# A nanobody interface on the chaperone modulator CbpM

The target is the chaperone modulatory protein CbpM from Amorphus, or possibly one domain of it. The binding site is mostly helical. It combines a nonpolar stretch of alanine and leucine side chains with a histidine-bearing, charged surround.

Target sequence: MSYTEDQVVATVETLSVERLRRWVAEGWIIPATGEAVLTFTEIDVARVRLVCHLTDELDVGEEAVPVILSLLDQVHGLRGELKRLAGAIERQPETVRDAIRRELEPDRTG

The binder is a nanobody of 114 residues, which starts as: QVQLQESGGGLVQAGGSLRLSCAASGSFFSLYLMGWYRQAPGKQREFVAISLGSFSGEAGSVKGRFTISRDNAKNTVYLQMNSLEPEDTAVYYCNVLDGWEEYWGQGTQVTVSA

In silico complex, binder last:
Amino acid sequence: MSYTEDQVVATVETLSVERLRRWVAEGWIIPATGEAVLTFTEIDVARVRLVCHLTDELDVGEEAVPVILSLLDQVHGLRGELKRLAGAIERQPETVRDAIRRELEPDRTG
Amino acid sequence: QVQLQESGGGLVQAGGSLRLSCAASGSFFSLYLMGWYRQAPGKQREFVAISLGSFSGEAGSVKGRFTISRDNAKNTVYLQMNSLEPEDTAVYYCNVLDGWEEYWGQGTQVTVSA
Repeated sequence: MSYTEDQVVATVETLSVERLRRWVAEGWIIPATGEAVLTFTEIDVARVRLVCHLTDELDVGEEAVPVILSLLDQVHGLRGELKRLAGAIERQPETVRDAIRRELEPDRTG
Repeated sequence: QVQLQESGGGLVQAGGSLRLSCAASGSFFSLYLMGWYRQAPGKQREFVAISLGSFSGEAGSVKGRFTISRDNAKNTVYLQMNSLEPEDTAVYYCNVLDGWEEYWGQGTQVTVSA
């Protein structure tokens, strides 16, 4: 499902068109660009909602928002990498999995 | 994929307390932003609380009465609801959001009688 600018504003309780446009201009929200019309996915709307909660409900200063969003993006990327690696390990024979498990144990002092 | 299962809802008298639980499936639970939302009949879904790592926050309408917490060992997030009011009656949903994925539970009904 994709949303127009007006639809996003109507869906998110504390949002104004002016705030949404500013967040797009700042790069906090990156909608798709079709034929000169911005469209927002369900995930874009969820990201907009998160920014509203941070600023309006939790009193997070707007200057911190891009830092938080960047860190969330990094966590998402790292989680994806870890899931892919874990999947590859699960496809290995038990002997290989055991060897990897032993290497991941915390080092002993010495 | 992350699957979410809420529990702990029910009927309670005004002034009472409930604790909601949301069990999450999947790896790396500690790396997810978890939240609680609620939706009363005929109203939009409303933010209640979020948790990520040691950070947590509750919406102003419930601050001081509701507290979000999580137990990473059990892959579970909780919502402790105290001093419940009839206006808190809603379906409460557990949520995961990380800016690229979003998952919702099926919801649990909380009904607060006068």

Residues are numbered sequentially along each chain, not by an antibody scheme. All structures and outcomes here are predictions from a structural model, plausible but untested by experiment.

In the starting complex, the binder's CDR1 loop lies against target Arg79, Leu82 and Lys83, while CDR2 covers Leu58. CDR3 meets Ala46, Arg49, Leu50, Asp73, His76 and Arg79, and the framework rests on His53 and Glu57. Each trial makes one or two swaps in the best design so far, called the incumbent, and is compared with it.

## The Leu58 edge and the surface around Ala46

The first trial, Gly57Leu in CDR2, is predicted to be severely damaging. The binder's glycine only grazes target Leu58, and with leucine in its place the model finds no reliable pose. The loop may need glycine's backbone freedom, or there may be no room for a side chain. The starting design remains the incumbent.

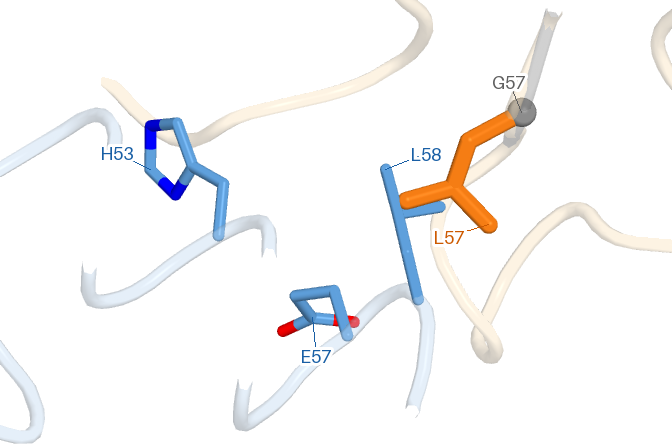
Gly57Leu, laid onto the earlier pose near target His53, Glu57 and Leu58, with the old side chain in gray, the new one in orange and target residues in blue. The close-ups each come from a single predicted structure, whose polar contacts are dashed; some don't hold up in repeat predictions, and the text doesn't count them.

The second trial pairs Asn95Met with Leu97Phe in CDR3, and predicted affinity is higher. Binder position 95 has no consistent target contact before or after. Phe97 lies against target Ala46 and Leu50, as the leucine did, but offers them a broader nonpolar face. The pose also shifts. Binder Ile50 reaches target His53, and the backbone of binder Phe47 hydrogen-bonds to target Glu13, at the price of bringing binder Glu46 near that same acid. Binder Phe28 leaves target Arg79, Leu82 and Lys83. This trial cannot divide the credit between the swaps, and both are carried forward.

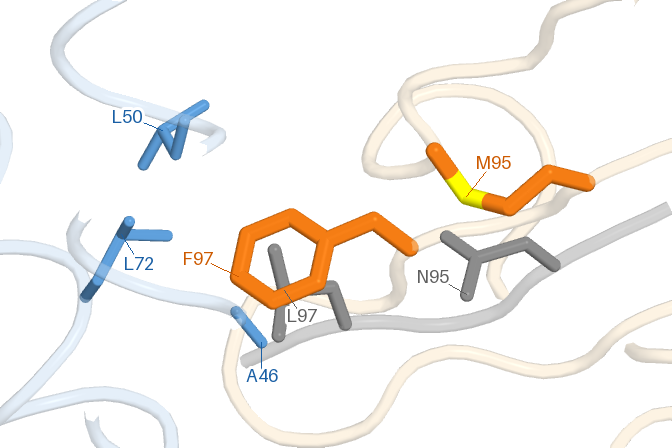
Leu97Phe and Asn95Met, with target Ala46, Leu50 and Leu72.

With Glu102Tyr, also in CDR3, the nanobody is predicted to bind far worse. The glutamate rests against target Ala46 and Arg49 and forms a salt bridge with the arginine. Tyrosine removes the charge and adds a bulky ring, either of which could explain why the variant has no dependable pose. Glu102 stays.

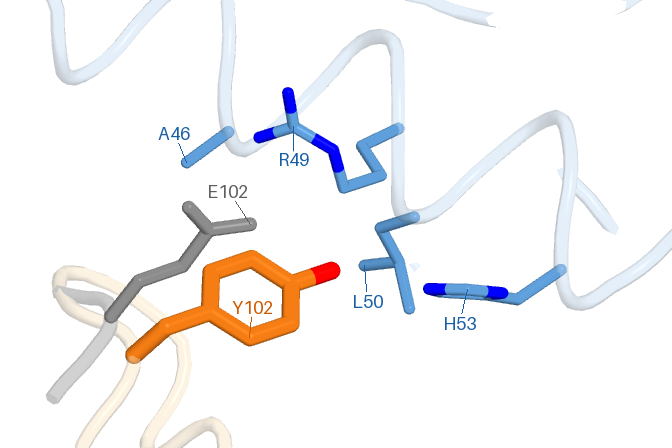
Glu102Tyr beside target Ala46, Arg49, Leu50 and His53.

Leu52Asn in CDR2 gives a much lower predicted affinity. The binder's leucine sits against target Leu58, whereas the asparagine variant cannot be placed with confidence. A polar amide is probably a poor partner for this hydrocarbon surface, which offers no side-chain hydrogen bonds in return for displaced water. The swap is dropped.

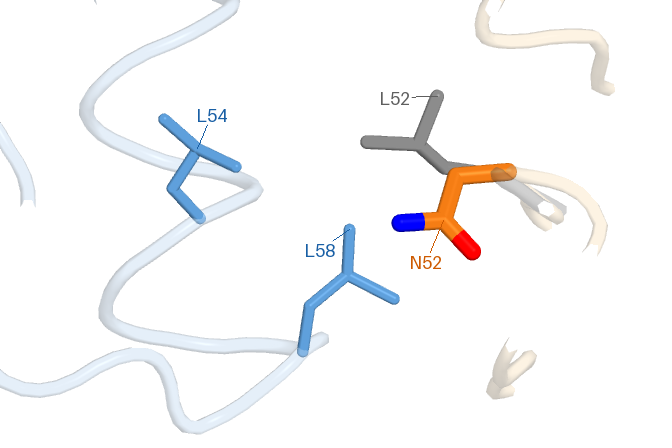
Leu52Asn, laid onto the earlier pose beside target Leu54 and Leu58.

Phe97Trp is predicted to be highly damaging. The binder's phenylalanine covers target Ala46 and Leu50, but no convincing complex emerges with tryptophan. Since leucine and phenylalanine both fit here, the larger double ring may exceed the available space. The incumbent keeps Phe97.

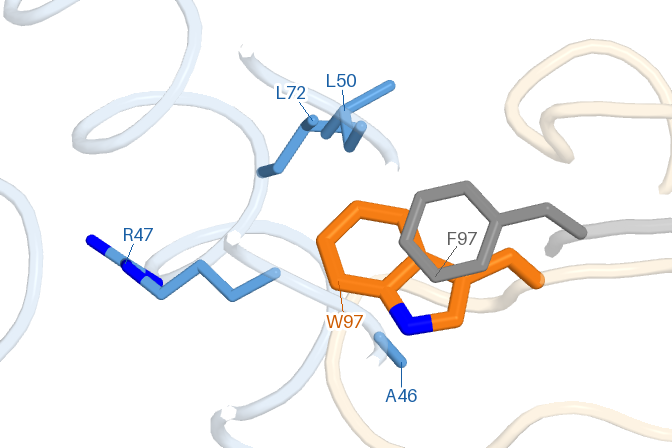
Phe97Trp among target Ala46, Arg47, Leu50 and Leu72.

## The two flanks, at Arg79 and Leu58

Predicted affinity is far lower after Gly99Lys in CDR3. The glycine makes only marginal contact with target Leu72, and the lysine variant has no well-defined pose. Lysine would put a positive charge near target Arg79, but crowding or the loss of a flexible glycine in the loop could equally be responsible. The glycine is retained.

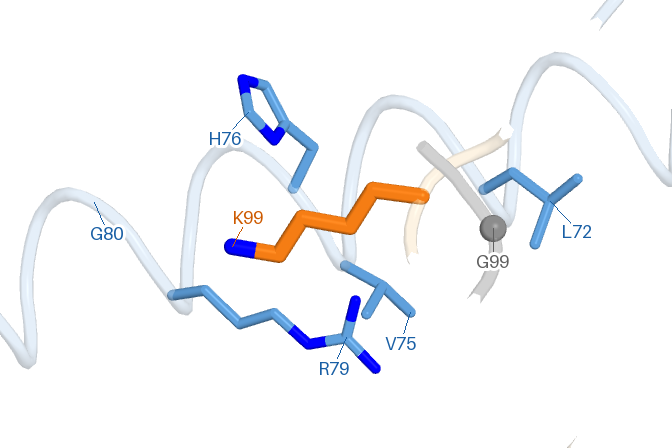
Gly99Lys, laid onto the earlier pose near target Leu72, Val75, His76 and Arg79.

Ser30Trp in CDR1 is predicted to be advantageous, and it enters the incumbent. Neither residue touches the target consistently, so local contacts do not explain the result. The changes are in the binder's framework, where Tyr37 gains packing on target His53, Trp104 meets target Arg49, and Glu46 no longer lies close to the like charge of target Glu13. The swap may act indirectly, by adjusting how the nanobody sits.

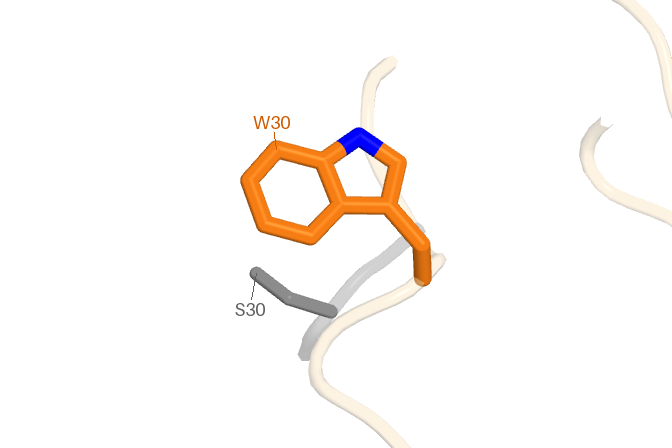
Ser30Trp, with the old binder laid onto the new pose and no target residue close enough to be drawn.

The next variant, Asp98Ser in CDR3, is predicted to bind much worse. In the incumbent, Asp98 hydrogen-bonds to target Arg79 through its backbone, which serine could also do, so that bond does not account for the lack of a credible pose. The aspartate may shape the loop or attract the arginine, with which it forms a salt bridge in the starting design. Asp98 is kept.

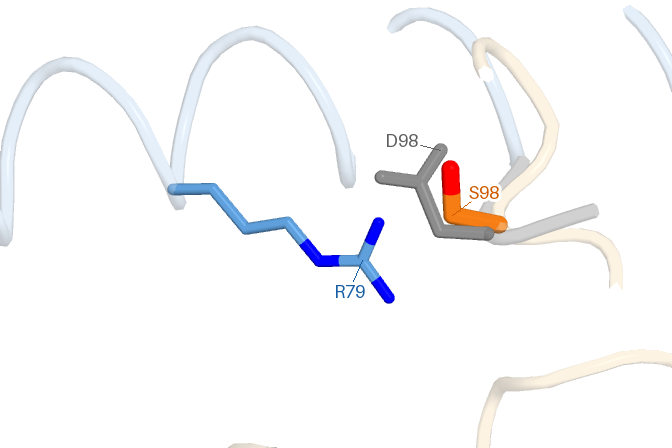
Asp98Ser next to target Arg79.

Two CDR1 swaps, Phe28Leu and Tyr32Arg, are together predicted to be strongly damaging. Binder position 28 has no lasting target contact with either side chain. Tyr32 lies against target Leu72 and Arg79, and its replacement holds on to neither, perhaps because the two arginines repel. The framework contacts of Tyr37 with target His53 and Trp104 with target Arg49 disappear. One like-charge pairing eases, between binder Arg45 and target Arg49, while that of binder Glu46 and target Glu13 returns. Neither swap can be blamed alone, and neither is kept.

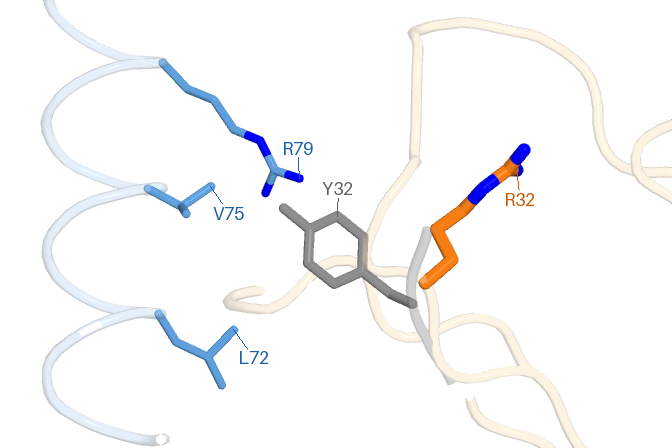
Tyr32Arg near target Leu72, Val75 and Arg79.

On the CDR2 flank, Leu52Ala lowers predicted affinity sharply. Alanine is nonpolar, but its methyl group is probably too short to replace the leucine's contact with target Leu58, and the model settles on no reliable pose. Taken with the asparagine result, this suggests that the position needs reach as well as hydrophobicity. Leu52 remains.

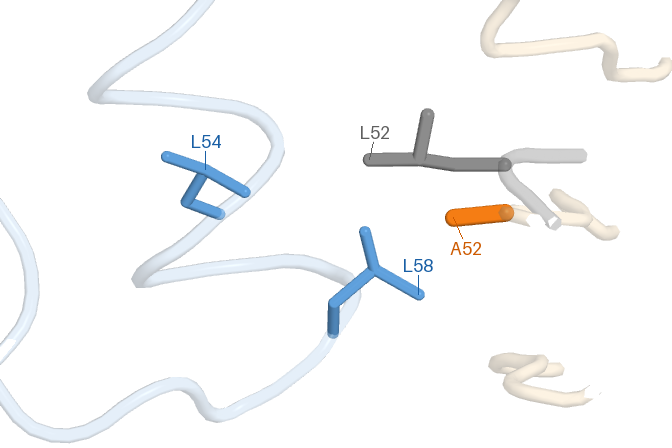
Leu52Ala beside target Leu54 and Leu58.

Combining Tyr32Glu with Gly99Ile yields a design predicted to bind far worse. Locally, both swaps look reasonable: binder Glu32 trades the tyrosine's packing for a salt bridge with target Arg79, and binder Ile99 sits against target Leu72, which glycine only brushed. However, binder Tyr37 and Phe47 lose their packing on target His53, while Tyr37 and Ile50 gain contacts with target Glu57 and binder Arg45 moves away from target Arg49. The new contacts may come at the cost of a well-seated framework. Both variants that replace Gly99 fare badly, though here the swaps cannot be separated. The incumbent is unchanged.

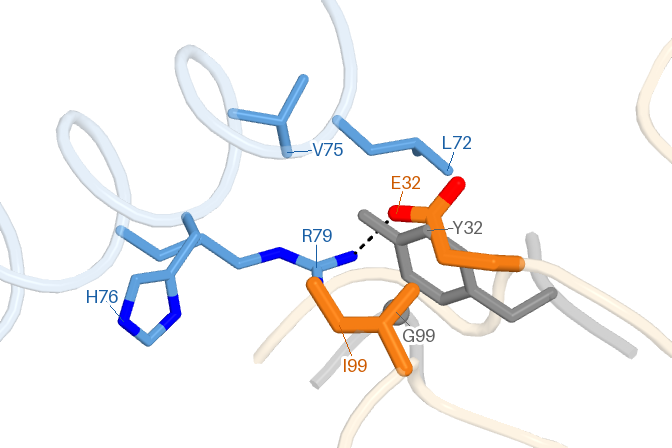
Tyr32Glu and Gly99Ile, with target Leu72, Val75, His76 and Arg79.

Tyr32Ile alone is predicted to bind better and becomes the incumbent. The isoleucine gives up the ring's packing on target Leu72 and Arg79, keeping only a light touch on Leu72. Elsewhere, binder Arg45 gains a hydrogen bond to the backbone of target Thr11, and binder Phe55 reaches target Glu57, although binder Ile50 leaves target Leu58. A smaller, uncharged side chain may let the rest of the interface settle more favorably.

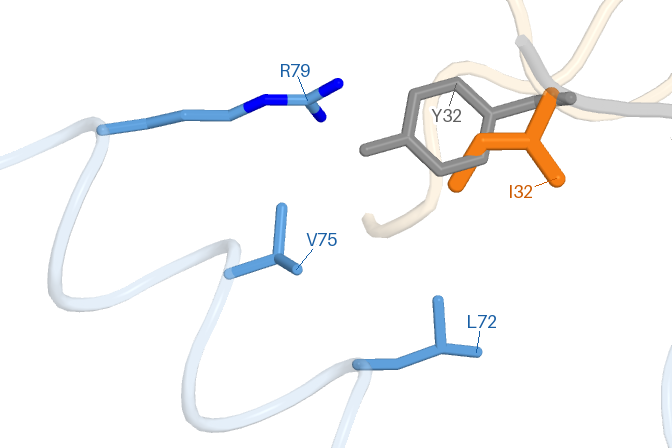
Tyr32Ile near target Leu72, Val75 and Arg79.

## The nonpolar patches and the CDR1 rim

Phe97Leu restores the starting residue at this position, and predicted affinity is lower. The leucine scarcely reaches target Ala46 and loses Leu50. Binder Phe55 comes away from target Glu57 and Leu58, and binder Asp98 exchanges its backbone hydrogen bond to target Arg79 for a salt bridge. Binder Phe28 gains contacts with target Lys83 and Ala86, apparently too little to compensate. Because Met95 is present throughout, this trial shows that the phenylalanine itself contributes to predicted binding, and it stays.

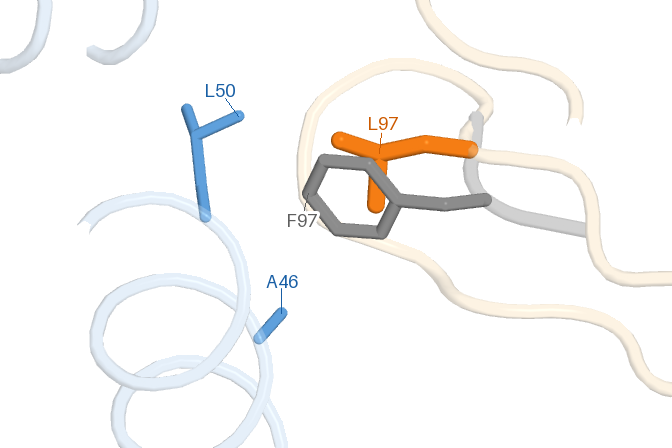
Phe97Leu against target Ala46 and Leu50.

Leu52Val is predicted to be tolerated, with about the same affinity. Valine preserves the contact with target Leu58, and binder Leu33 picks up one with target His53. Unlike alanine or asparagine, a branched hydrocarbon side chain seems sufficient even when it is a carbon shorter than leucine. With no clear gain, the incumbent keeps Leu52.

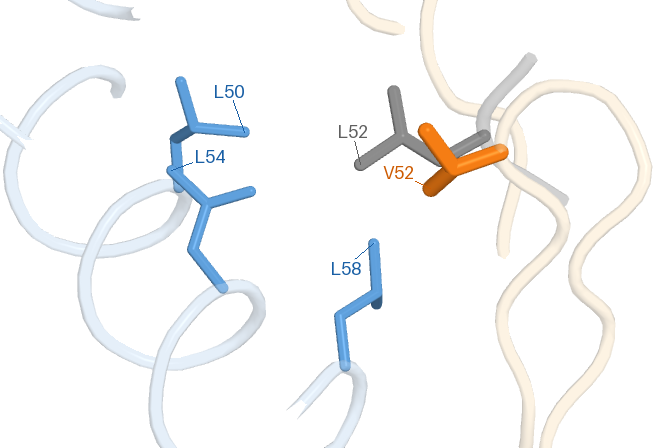
Leu52Val with target Leu50, Leu54 and Leu58.

After Trp30Gln, predicted affinity is essentially unchanged. The binder's tryptophan by now just skims target Arg79, and the glutamine hydrogen-bonds to that residue through its backbone. The earlier gain over serine is therefore unlikely to depend on aromatic packing against the target. Trp30 is retained.

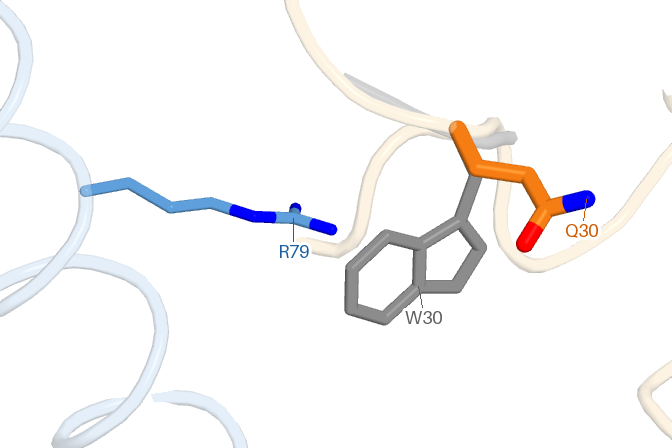
Trp30Gln next to target Arg79.

## CDR3 at Ile43, His76 and Arg49

Trp100Gly together with Glu102Asn is predicted to be very damaging. In the incumbent, Trp100 lies against target Ile43 and His76, while Glu102 touches target Ala46 and pairs with Arg49. The variant removes both a large packing surface and a charge, and has no trustworthy pose. The tryptophan's own share cannot be judged from this double change, and both original residues stay.

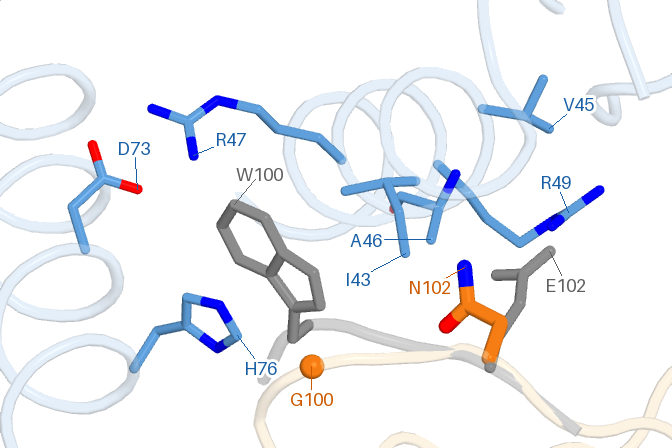
Trp100Gly and Glu102Asn, laid onto the earlier pose near target Ile43, Ala46, Arg49 and His76.

Glu102Asp is predicted to bind far worse and is not adopted. Aspartate keeps the negative charge but is one methylene shorter, and the model cannot place the variant with confidence. Glutamate's length probably lets it lie across target Ala46 and still reach Arg49, so charge alone appears insufficient.

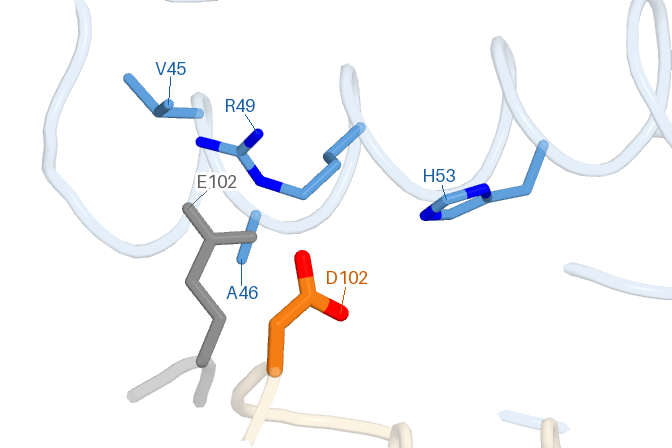
Glu102Asp with target Val45, Ala46, Arg49 and His53.

## What the target asks of a binder

The best design overall carries Ser30Trp, Tyr32Ile, Asn95Met and Leu97Phe. It is predicted to bind far better than the starting nanobody, and its interface is modelled with confidence.

Its sequence is: QVQLQESGGGLVQAGGSLRLSCAASGSFFWLILMGWYRQAPGKQREFVAISLGSFSGEAGSVKGRFTISRDNAKNTVYLQMNSLEPEDTAVYYCMVFDGWEEYWGQGTQVTVSA

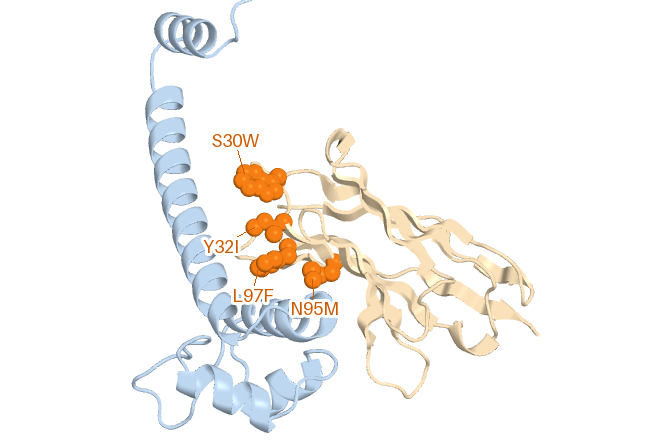
The whole final complex, with the target in pale blue, the binder in pale orange and the side chains that differ from the start as orange spheres.

The predictions favor closely sized side chains at three binder positions. Position 97 does best with phenylalanine over target Ala46 and Leu50, where leucine appears too small and tryptophan too large. Position 102 calls for glutamate opposite target Arg49, and position 52 for leucine or valine against target Leu58.

Around these, binder Asp98 holds target Arg79 through its backbone, and Trp100 covers target Ile43 and His76. Binder Phe29 lies on target Arg79, Leu82 and Lys83, and Phe55 on target Glu57 and Leu58. The framework contributes through Tyr37 and Phe47 at target His53, Trp104 at Arg49, and Arg45 at Thr11 and Glu13. Several of these contacts are never tested by a swap of their own.

At the rim, the predictions prefer isoleucine to tyrosine at binder position 32 and accept tryptophan or glutamine at 30. They argue against replacing Gly57, Asp98 or Gly99, against a tiny or polar residue at 52, and against shortening or neutralizing Glu102. Charged residues at 32 also fare poorly, though only in paired swaps. A new local contact appears worthwhile only when the rest of the nanobody stays well seated.